# A minibinder against a family 28 glycosyltransferase

The target was a family 28 glycosyltransferase from Bacillaceae.

Target sequence: MIFVTVGTQKFQFNRLFKELDNLCENNLIEKEIVAQAGYSTYQPTSFPIHKILPSKLMNKYFNEANFIITHGGTSSIFQALNLEKKVIVVPRLKKFNEHIDDHQIEICEILESQEYITVVWEIENLHQKILESKNKKFRVYKPTSKTLVNEIVKYAEEI

Starting binder sequence: SNPMKARRLIALMRILIGILGDLKQYASGKNKAEIERLIAILEYNISKLEHEEPTDALLEEVKRVIARSIKSIKDLLDNIFN

Computed backbone of the complex, before any changes:
Amino acid sequence: MIFVTVGTQKFQFNRLFKELDNLCENNLIEKEIVAQAGYSTYQPTSFPIHKILPSKLMNKYFNEANFIITHGGTSSIFQALNLEKKVIVVPRLKKFNEHIDDHQIEICEILESQEYITVVWEIENLHQKILESKNKKFRVYKPTSKTLVNEIVKYAEEI
Amino acid sequence: SNPMKARRLIALMRILIGILGDLKQYASGKNKAEIERLIAILEYNISKLEHEEPTDALLEEVKRVIARSIKSIKDLLDNIFN
Repeated sequence: MIFVTVGTQKFQFNRLFKELDNLCENNLIEKEIVAQAGYSTYQPTSFPIHKILPSKLMNKYFNEANFIITHGGTSSIFQALNLEKKVIVVPRLKKFNEHIDDHQIEICEILESQEYITVVWEIENLHQKILESKNKKFRVYKPTSKTLVNEIVKYAEEI
Repeated sequence: SNPMKARRLIALMRILIGILGDLKQYASGKNKAEIERLIAILEYNISKLEHEEPTDALLEEVKRVIARSIKSIKDLLDNIFN
């Protein structure tokens, strides 16, 4: 099962759900998808969507997922990483009216450069990134480790 | 450019908030209160960079906040998991 979660901000993210629906219709990805779509208005024909999920169901789907597709929100990213799930991130972009600014770009650049996540910078590459991630070895995030915090120190010193 | 540096500092602070939010599930009492205090400090400084001119002085102040927050996070990791 694929779990898709995009936060609850009052912005559309139809770009992602249209592409997922297209990939399902063409049998390029599995159809067992659970999606928390927030305020997105697109209704996929291939899988059900939920506007908001209670935290108990969110936690259930995070645990059951084979991998996670999410936006550039750090809460959902770190929840997936703590469960050692592979995480494919599609950042919300201002140019598509998906967020008020582009700060998710900077978050994604940092976490991708440290090899914790896969980032889809162009939605047309979603399928390719899903395929690549199946065989890619990601750095393991452990909540007990100082590894990521130490990398953030180095990054901050260079700003 | 100072606007680009501000965006990068905001991103670092949001990542630290993500780490702290994840740590909260392992913490109680004094450690949980410290996590909440650090999140509040980081959110305040994100708001400053979002609403104020990103002068060199402001950027340097935020960098010091990040450095202190990172030191506190390392202490929290030791306290929670040791």

All structures and binding outcomes described here were computed, and none was measured.

## Helix 1 and its neighbours on helix 3

In the first trial, changing the binder's alanine 11 to methionine and isoleucine 66 to methionine greatly decreased its predicted affinity. Ala11, on helix 1, had rested against the target's Glu106 and Ile107, while Ile66, on helix 3, only grazed target Ala156. The variant could not be placed reliably on the target. Crowding at position 11 was plausible, but there were no new contacts to confirm it, and the starting design remained the running best.

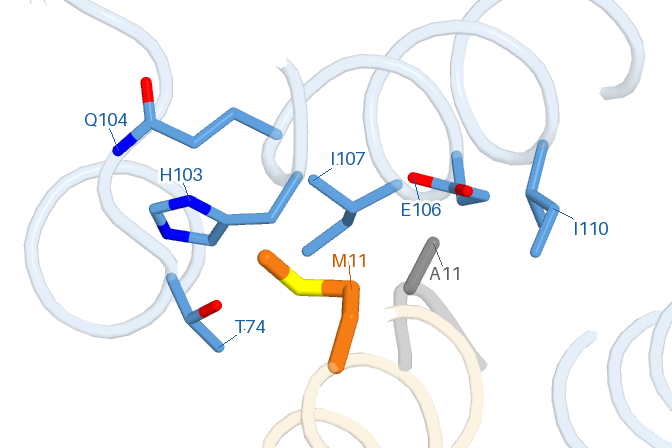
Alanine 11 to methionine, with the old side chain gray, the new one orange, and target residues including Glu106 and Ile107 blue. Here and below, any dashes link polar atoms that lie close in one sampled model; the text goes by what most predictions agree on, which may be fewer bonds.

The variant with arginine 7 to valine and isoleucine 19 to lysine behaved as a severely compromised binder in the predictions. Position 7 stayed marginal to the interface. Lys19, however, gave up isoleucine's contacts with the target's Phe78, Leu148 and Val149 and hydrogen-bonded to target Tyr141 instead. Putting a charge at this hydrophobic patch probably cost more than the new bond returned.

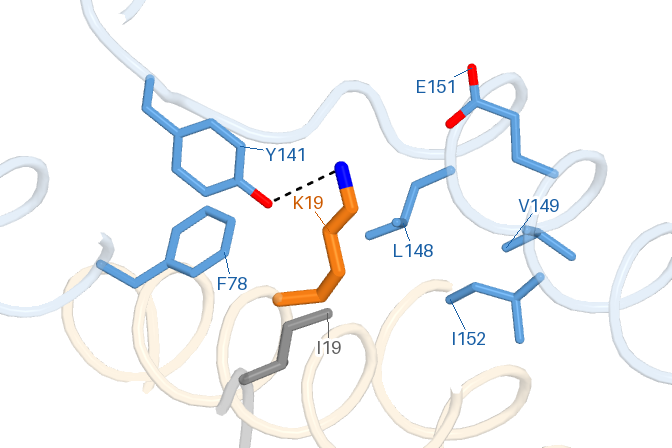
Isoleucine 19 to lysine, near target Phe78, Tyr141, Leu148 and Val149.

Versus the running best, leucine 12 to methionine with aspartate 22 to lysine was predicted to bind far worse. Met12 kept the target's Ile152, Tyr155 and Ala156 but lost Ile110, while Lys22 stayed beside target Asn82 and reached Pro143. The backbone hydrogen bond from binder Arg14 to target Thr74 also disappeared. These modest shifts did not clearly explain so large a drop.

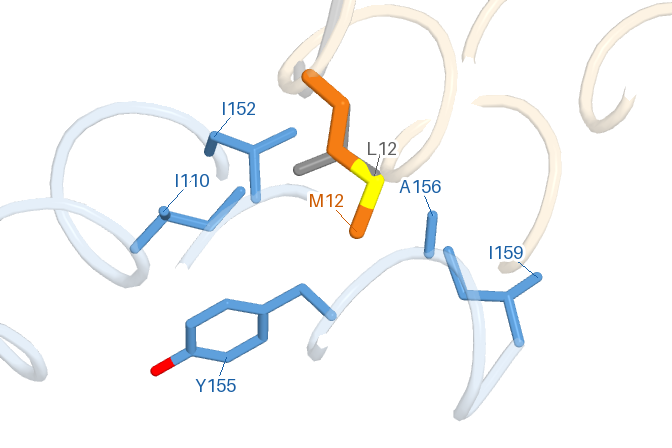
Leucine 12 to methionine, near target Ile110, Ile152, Tyr155 and Ala156.

Aspartate 22 to tryptophan with isoleucine 70 to methionine seemed to hurt predicted binding badly. Trp22 lay against the target's Asn82 and Pro143, and the binder's Tyr26 and Phe81 both lost that proline, as though displaced by the bulky ring. On helix 3, Met70 kept target Val149 and Val153 but no longer reached Ile152. Either mutation could have been responsible.

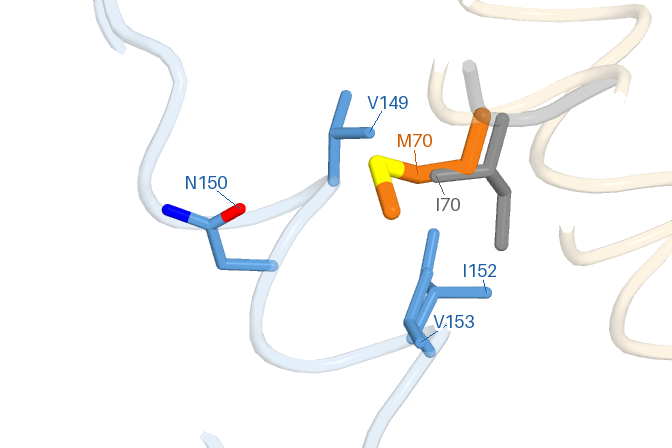
Isoleucine 70 to methionine, near target Val149, Ile152 and Val153.

Within the binder, changing alanine 11 to valine and isoleucine 15 to tryptophan sharply decreased modelled affinity. Ile15 had nestled among the target's Phe78, Ile107, Ile110, Leu111 and Ile152, one helical turn from binder Ala11. No dependable bound arrangement emerged. Both mutations added bulk to the same face of helix 1, which may have kept it from seating.

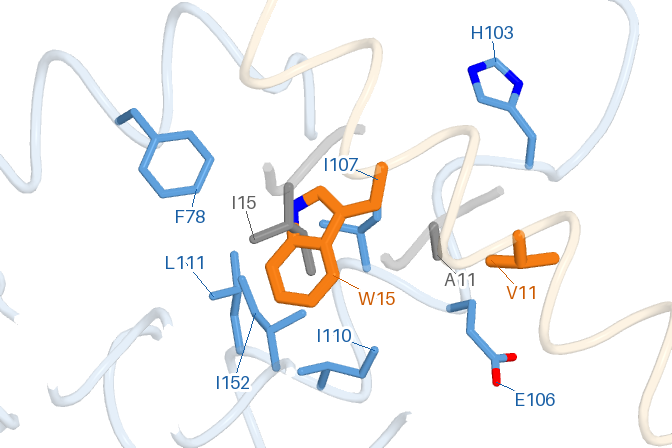
Isoleucine 15 to tryptophan and alanine 11 to valine, near target Phe78, Ile107 and Ile110.

The variant with isoleucine 70 to serine and phenylalanine 81 to histidine was predicted to be roughly equivalent to the running best. Ser70 only brushed the target's Val149 and Val153, and His81 kept target Thr144 while losing Pro143. Meanwhile, binder Ile15 gained target Leu148, and binder Ile66 settled against target Ala156. Either these gains compensated, or Ile70 contributed less than its hydrophobic contacts suggested. Neither mutation was kept.

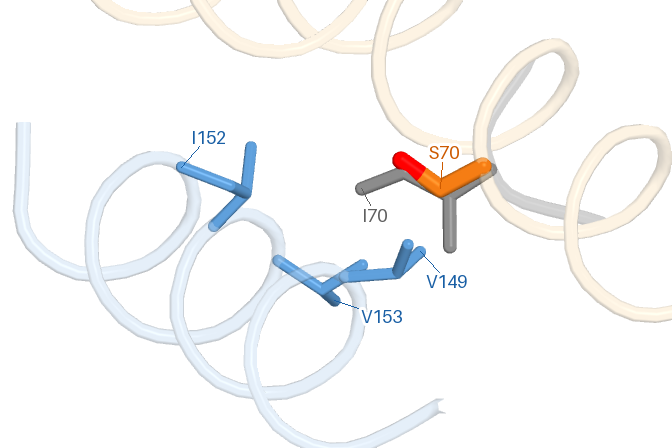
Isoleucine 70 to serine, near target Val149, Ile152 and Val153.

Compared with the running best, arginine 7 to histidine with alanine 11 to tryptophan was expected to bind far worse. The complex was too uncertain for its contacts to be read. Since the binder's Arg7 had only skimmed target Glu106, the likelier cause was fitting a large ring into alanine's place against the target's Glu106 and Ile107.

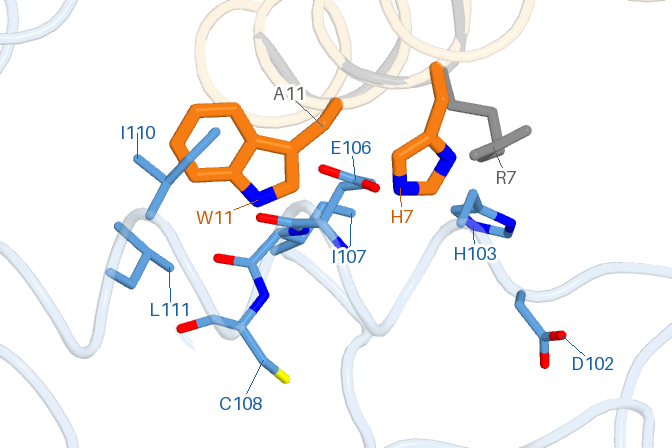
Alanine 11 to tryptophan and arginine 7 to histidine, laid onto the earlier design's pose near target His103, Glu106 and Ile107.

## Helix 3 beside the target's Lys146

Lysine 63 to valine with lysine 74 to serine appeared to harm computed binding greatly. Lys63 had hydrogen-bonded to the backbone of target Ile159, whereas Val63 found no lasting partner. Lys74 had stretched along the target's Lys146 and Val149 and hydrogen-bonded to Asn150; Ser74 retained only Lys146, now with a hydrogen bond. Lysine offers a long hydrocarbon stem with a polar tip, and losing that reach at one or both sites may have mattered.

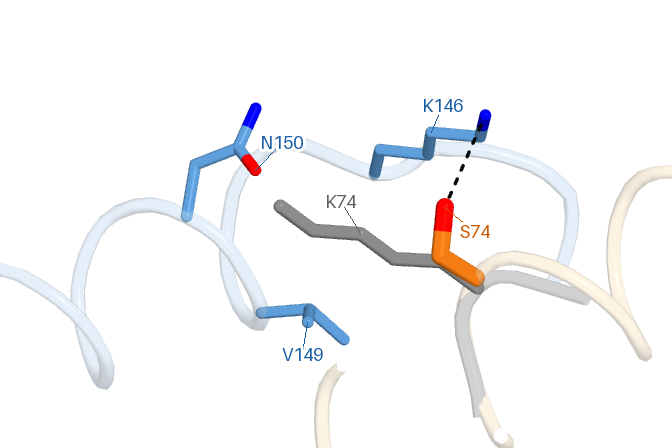
Lysine 74 to serine, near target Lys146, Val149 and Asn150.

Changing the binder's isoleucine 70 to glycine and leucine 77 to isoleucine increased its predicted affinity. Gly70 largely withdrew from the target, while Ile77 kept target Lys146 and added Thr144. On helix 1, Leu9 gained target Ala156 and Asp22 formed hydrogen bonds to target Asn82 and Tyr141, although Arg14 lost its backbone bond to target Thr74. Removing bulk may have let the helices settle differently, but neither mutation was tested alone. Both were carried into the new running best.

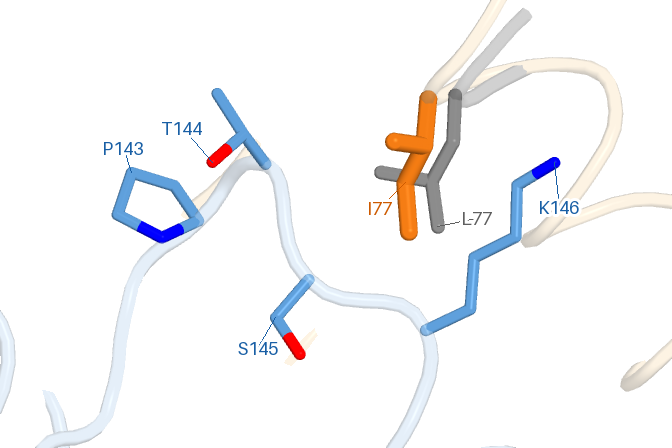
Leucine 77 to isoleucine, near target Thr144 and Lys146.

## The target-facing side of helix 1

The variant with arginine 14 to tyrosine and aspartate 22 to isoleucine behaved as an improved binder in the predictions. Tyr14 stayed against the target's His103 and Ile107, losing arginine's hydrogen bond to His103 but restoring the backbone bond to Thr74. Binder Arg7 and Ile10 also closed in on that histidine. Ile22 gave up aspartate's hydrogen bonds, remained beside target Asn82 and reached Phe78, plausibly extending the hydrophobic interface. The credit belonged to the pair, and both joined the running best.

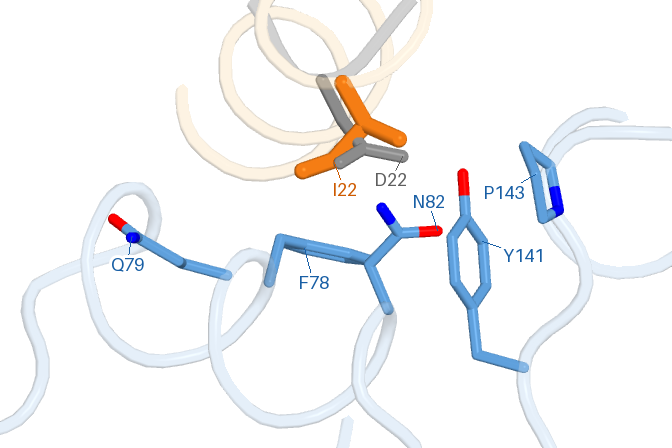
Aspartate 22 to isoleucine, near target Phe78, Asn82 and Tyr141.

Versus this running best, leucine 16 to tryptophan with aspartate 78 to serine was modelled to bind about equally well, and was not kept. Trp16 added the target's Val149 and Val153 to leucine's contact with Ile152, but contacts slipped elsewhere, including that between binder Ile15 and target Leu111. On helix 3, Ser78 replaced a salt bridge to target Lys146 with a hydrogen bond. Gains and losses may have cancelled.

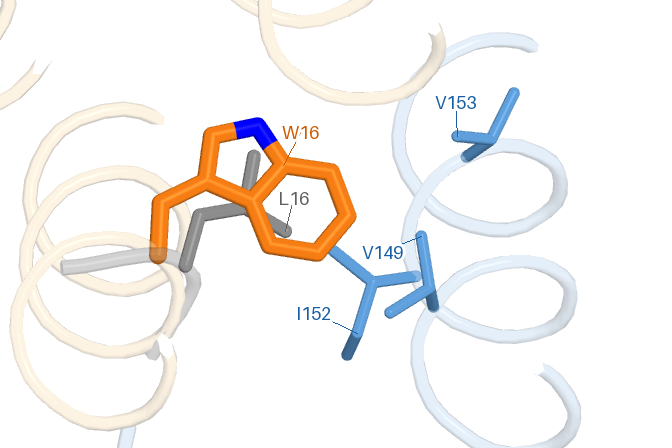
Leucine 16 to tryptophan, near target Val149, Ile152 and Val153.

Isoleucine 10 to histidine with leucine 12 to isoleucine seemed to matter little for predicted binding. His10 still leaned on the target's His103, and Ile12 kept target Ile152, Tyr155 and Ala156 while losing Ile110. Met12 had lost the same contact, which suggested that this loss alone had not caused that earlier drop. The running best was unchanged.

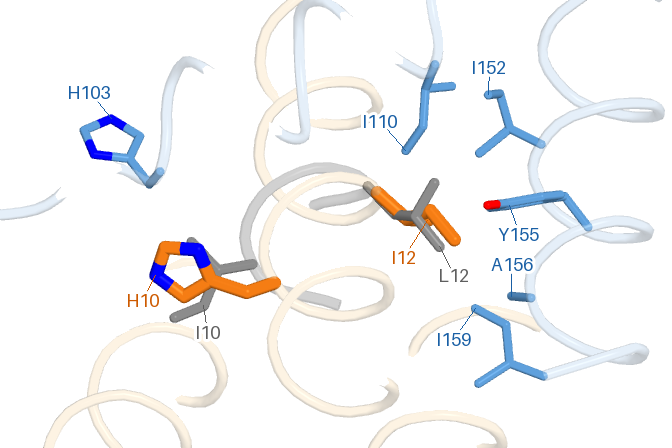
Leucine 12 to isoleucine and isoleucine 10 to histidine, near target His103, Ile110 and Tyr155.

Within the binder, changing leucine 12 to valine and leucine 23 to tryptophan did not appreciably alter computed affinity. Val12, smaller but still hydrophobic, lost only target Ile110 from leucine's partners. Leu23 had rested on target Pro143, whereas Trp23 merely brushed it and Tyr141. The salt bridge from binder Arg8 to target Glu106 also vanished, hinting that it was dispensable. Neither mutation was carried forward.

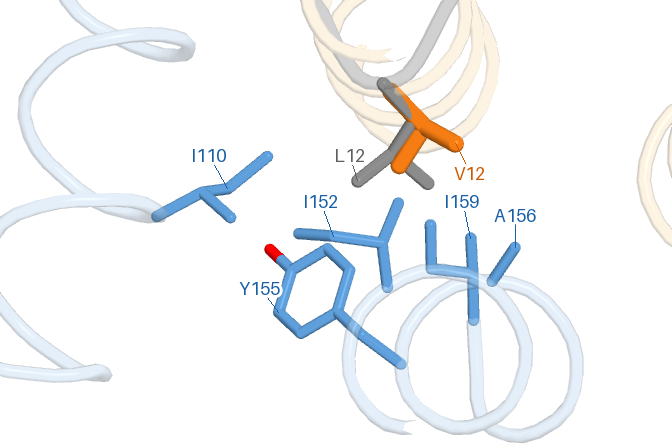
Leucine 12 to valine, near target Ile110, Ile152, Tyr155 and Ala156.

## Around the target's Glu106 and Ile159

The variant with alanine 11 to arginine and lysine 74 to glutamine was predicted to be a much poorer binder. Arg11 made a salt bridge with the target's Glu106 and a hydrogen bond to the backbone of Asp102, yet it left Ile107, and binder Arg7 and Ile10 came away from target His103. Gln74 kept the hydrogen bond to target Asn150 but lost Val149. The new polar bonds apparently could not make up for a looser fit, though either mutation might have been at fault.

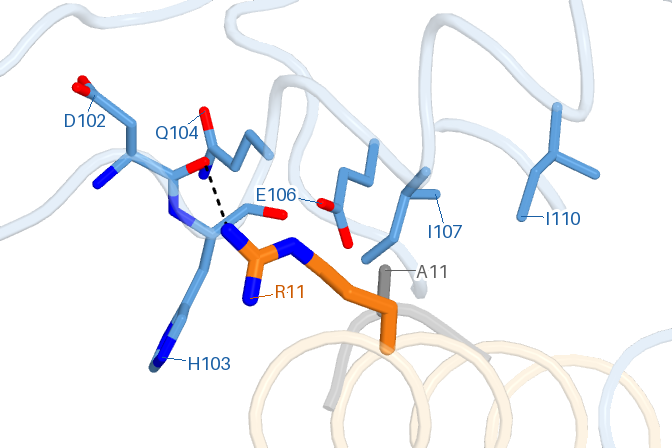
Alanine 11 to arginine, near target Asp102, His103, Glu106 and Ile107.

Against the running best, leucine 9 to isoleucine with leucine 12 to tryptophan was expected to bind about as well. Ile9 kept the target's Ile159 but lost Ala156. Trp12 retained all of leucine's partners and added target Ile159, so this site seemed to have room for a large ring without clearly rewarding it. The running best stood.

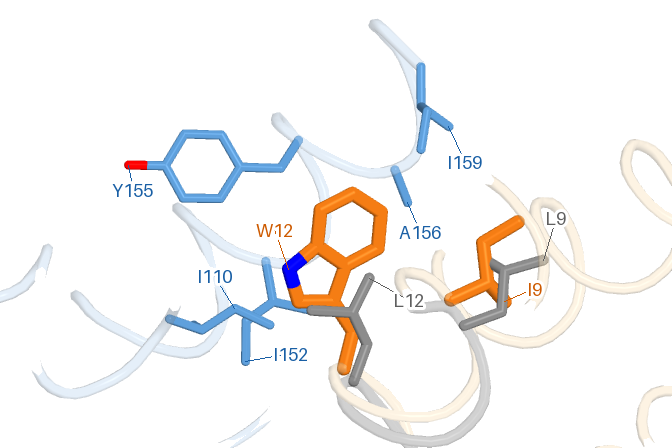
Leucine 12 to tryptophan and leucine 9 to isoleucine, near target Tyr155, Ala156 and Ile159.

Arginine 8 to lysine with tyrosine 14 to glutamate appeared to make little difference to modelled binding. Lys8 still touched the target's Glu106 and Ile159, without the salt bridge. Glu14 lost target His103 but kept Ile107 and the backbone hydrogen bond to Thr74. Such a bond needs no particular side chain, which may explain the tolerance. Neither mutation was adopted.

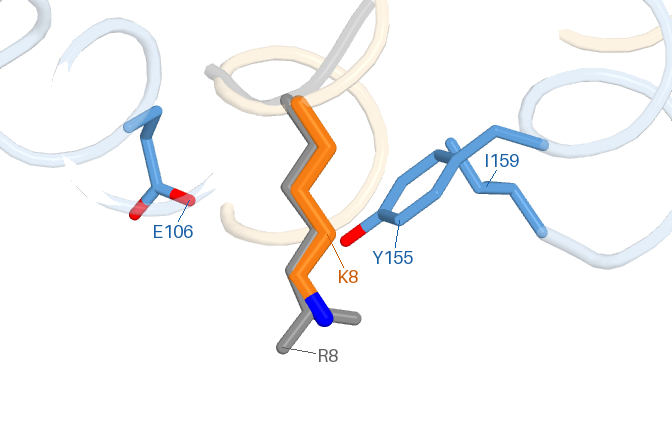
Arginine 8 to lysine, near target Glu106, Tyr155 and Ile159.

## The interface as a whole

The best design came from the tenth trial and was predicted to bind far better than the start. It carried arginine 14 to tyrosine, aspartate 22 to isoleucine, isoleucine 70 to glycine and leucine 77 to isoleucine.

Final binder sequence: SNPMKARRLIALMYILIGILGILKQYASGKNKAEIERLIAILEYNISKLEHEEPTDALLEEVKRVIARSGKSIKDLIDNIFN

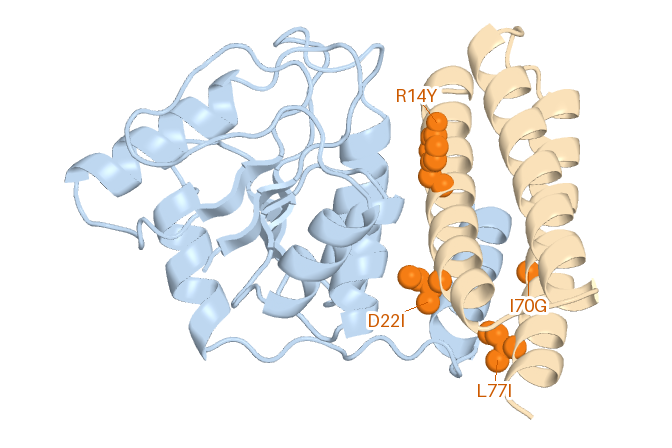
The final complex, with the target pale blue, the binder pale orange and side chains that differ from the start as orange spheres.

Because mutations always came in pairs, preferences at single positions remained inferences. On helix 1, the predictions favored a small Ala11 against target Glu106 and Ile107, and aliphatic Ile15, Ile19 and Ile22 around target Phe78. Binder position 12 accepted hydrophobic side chains from valine to tryptophan, although the variant containing methionine fared badly. Positions 8 and 14 also tolerated change.

On helix 3, the predictions favored Gly70 together with Ile77, and long lysines at 63 and 74 reaching the target's Ile159 backbone and Asn150, respectively. They disfavored variants that enlarged binder positions 11 or 15, put lysine at 19, placed lysine or tryptophan at 22, or replaced Lys74. Overall, they favored preserving a close hydrophobic fit over adding polar bonds at its expense.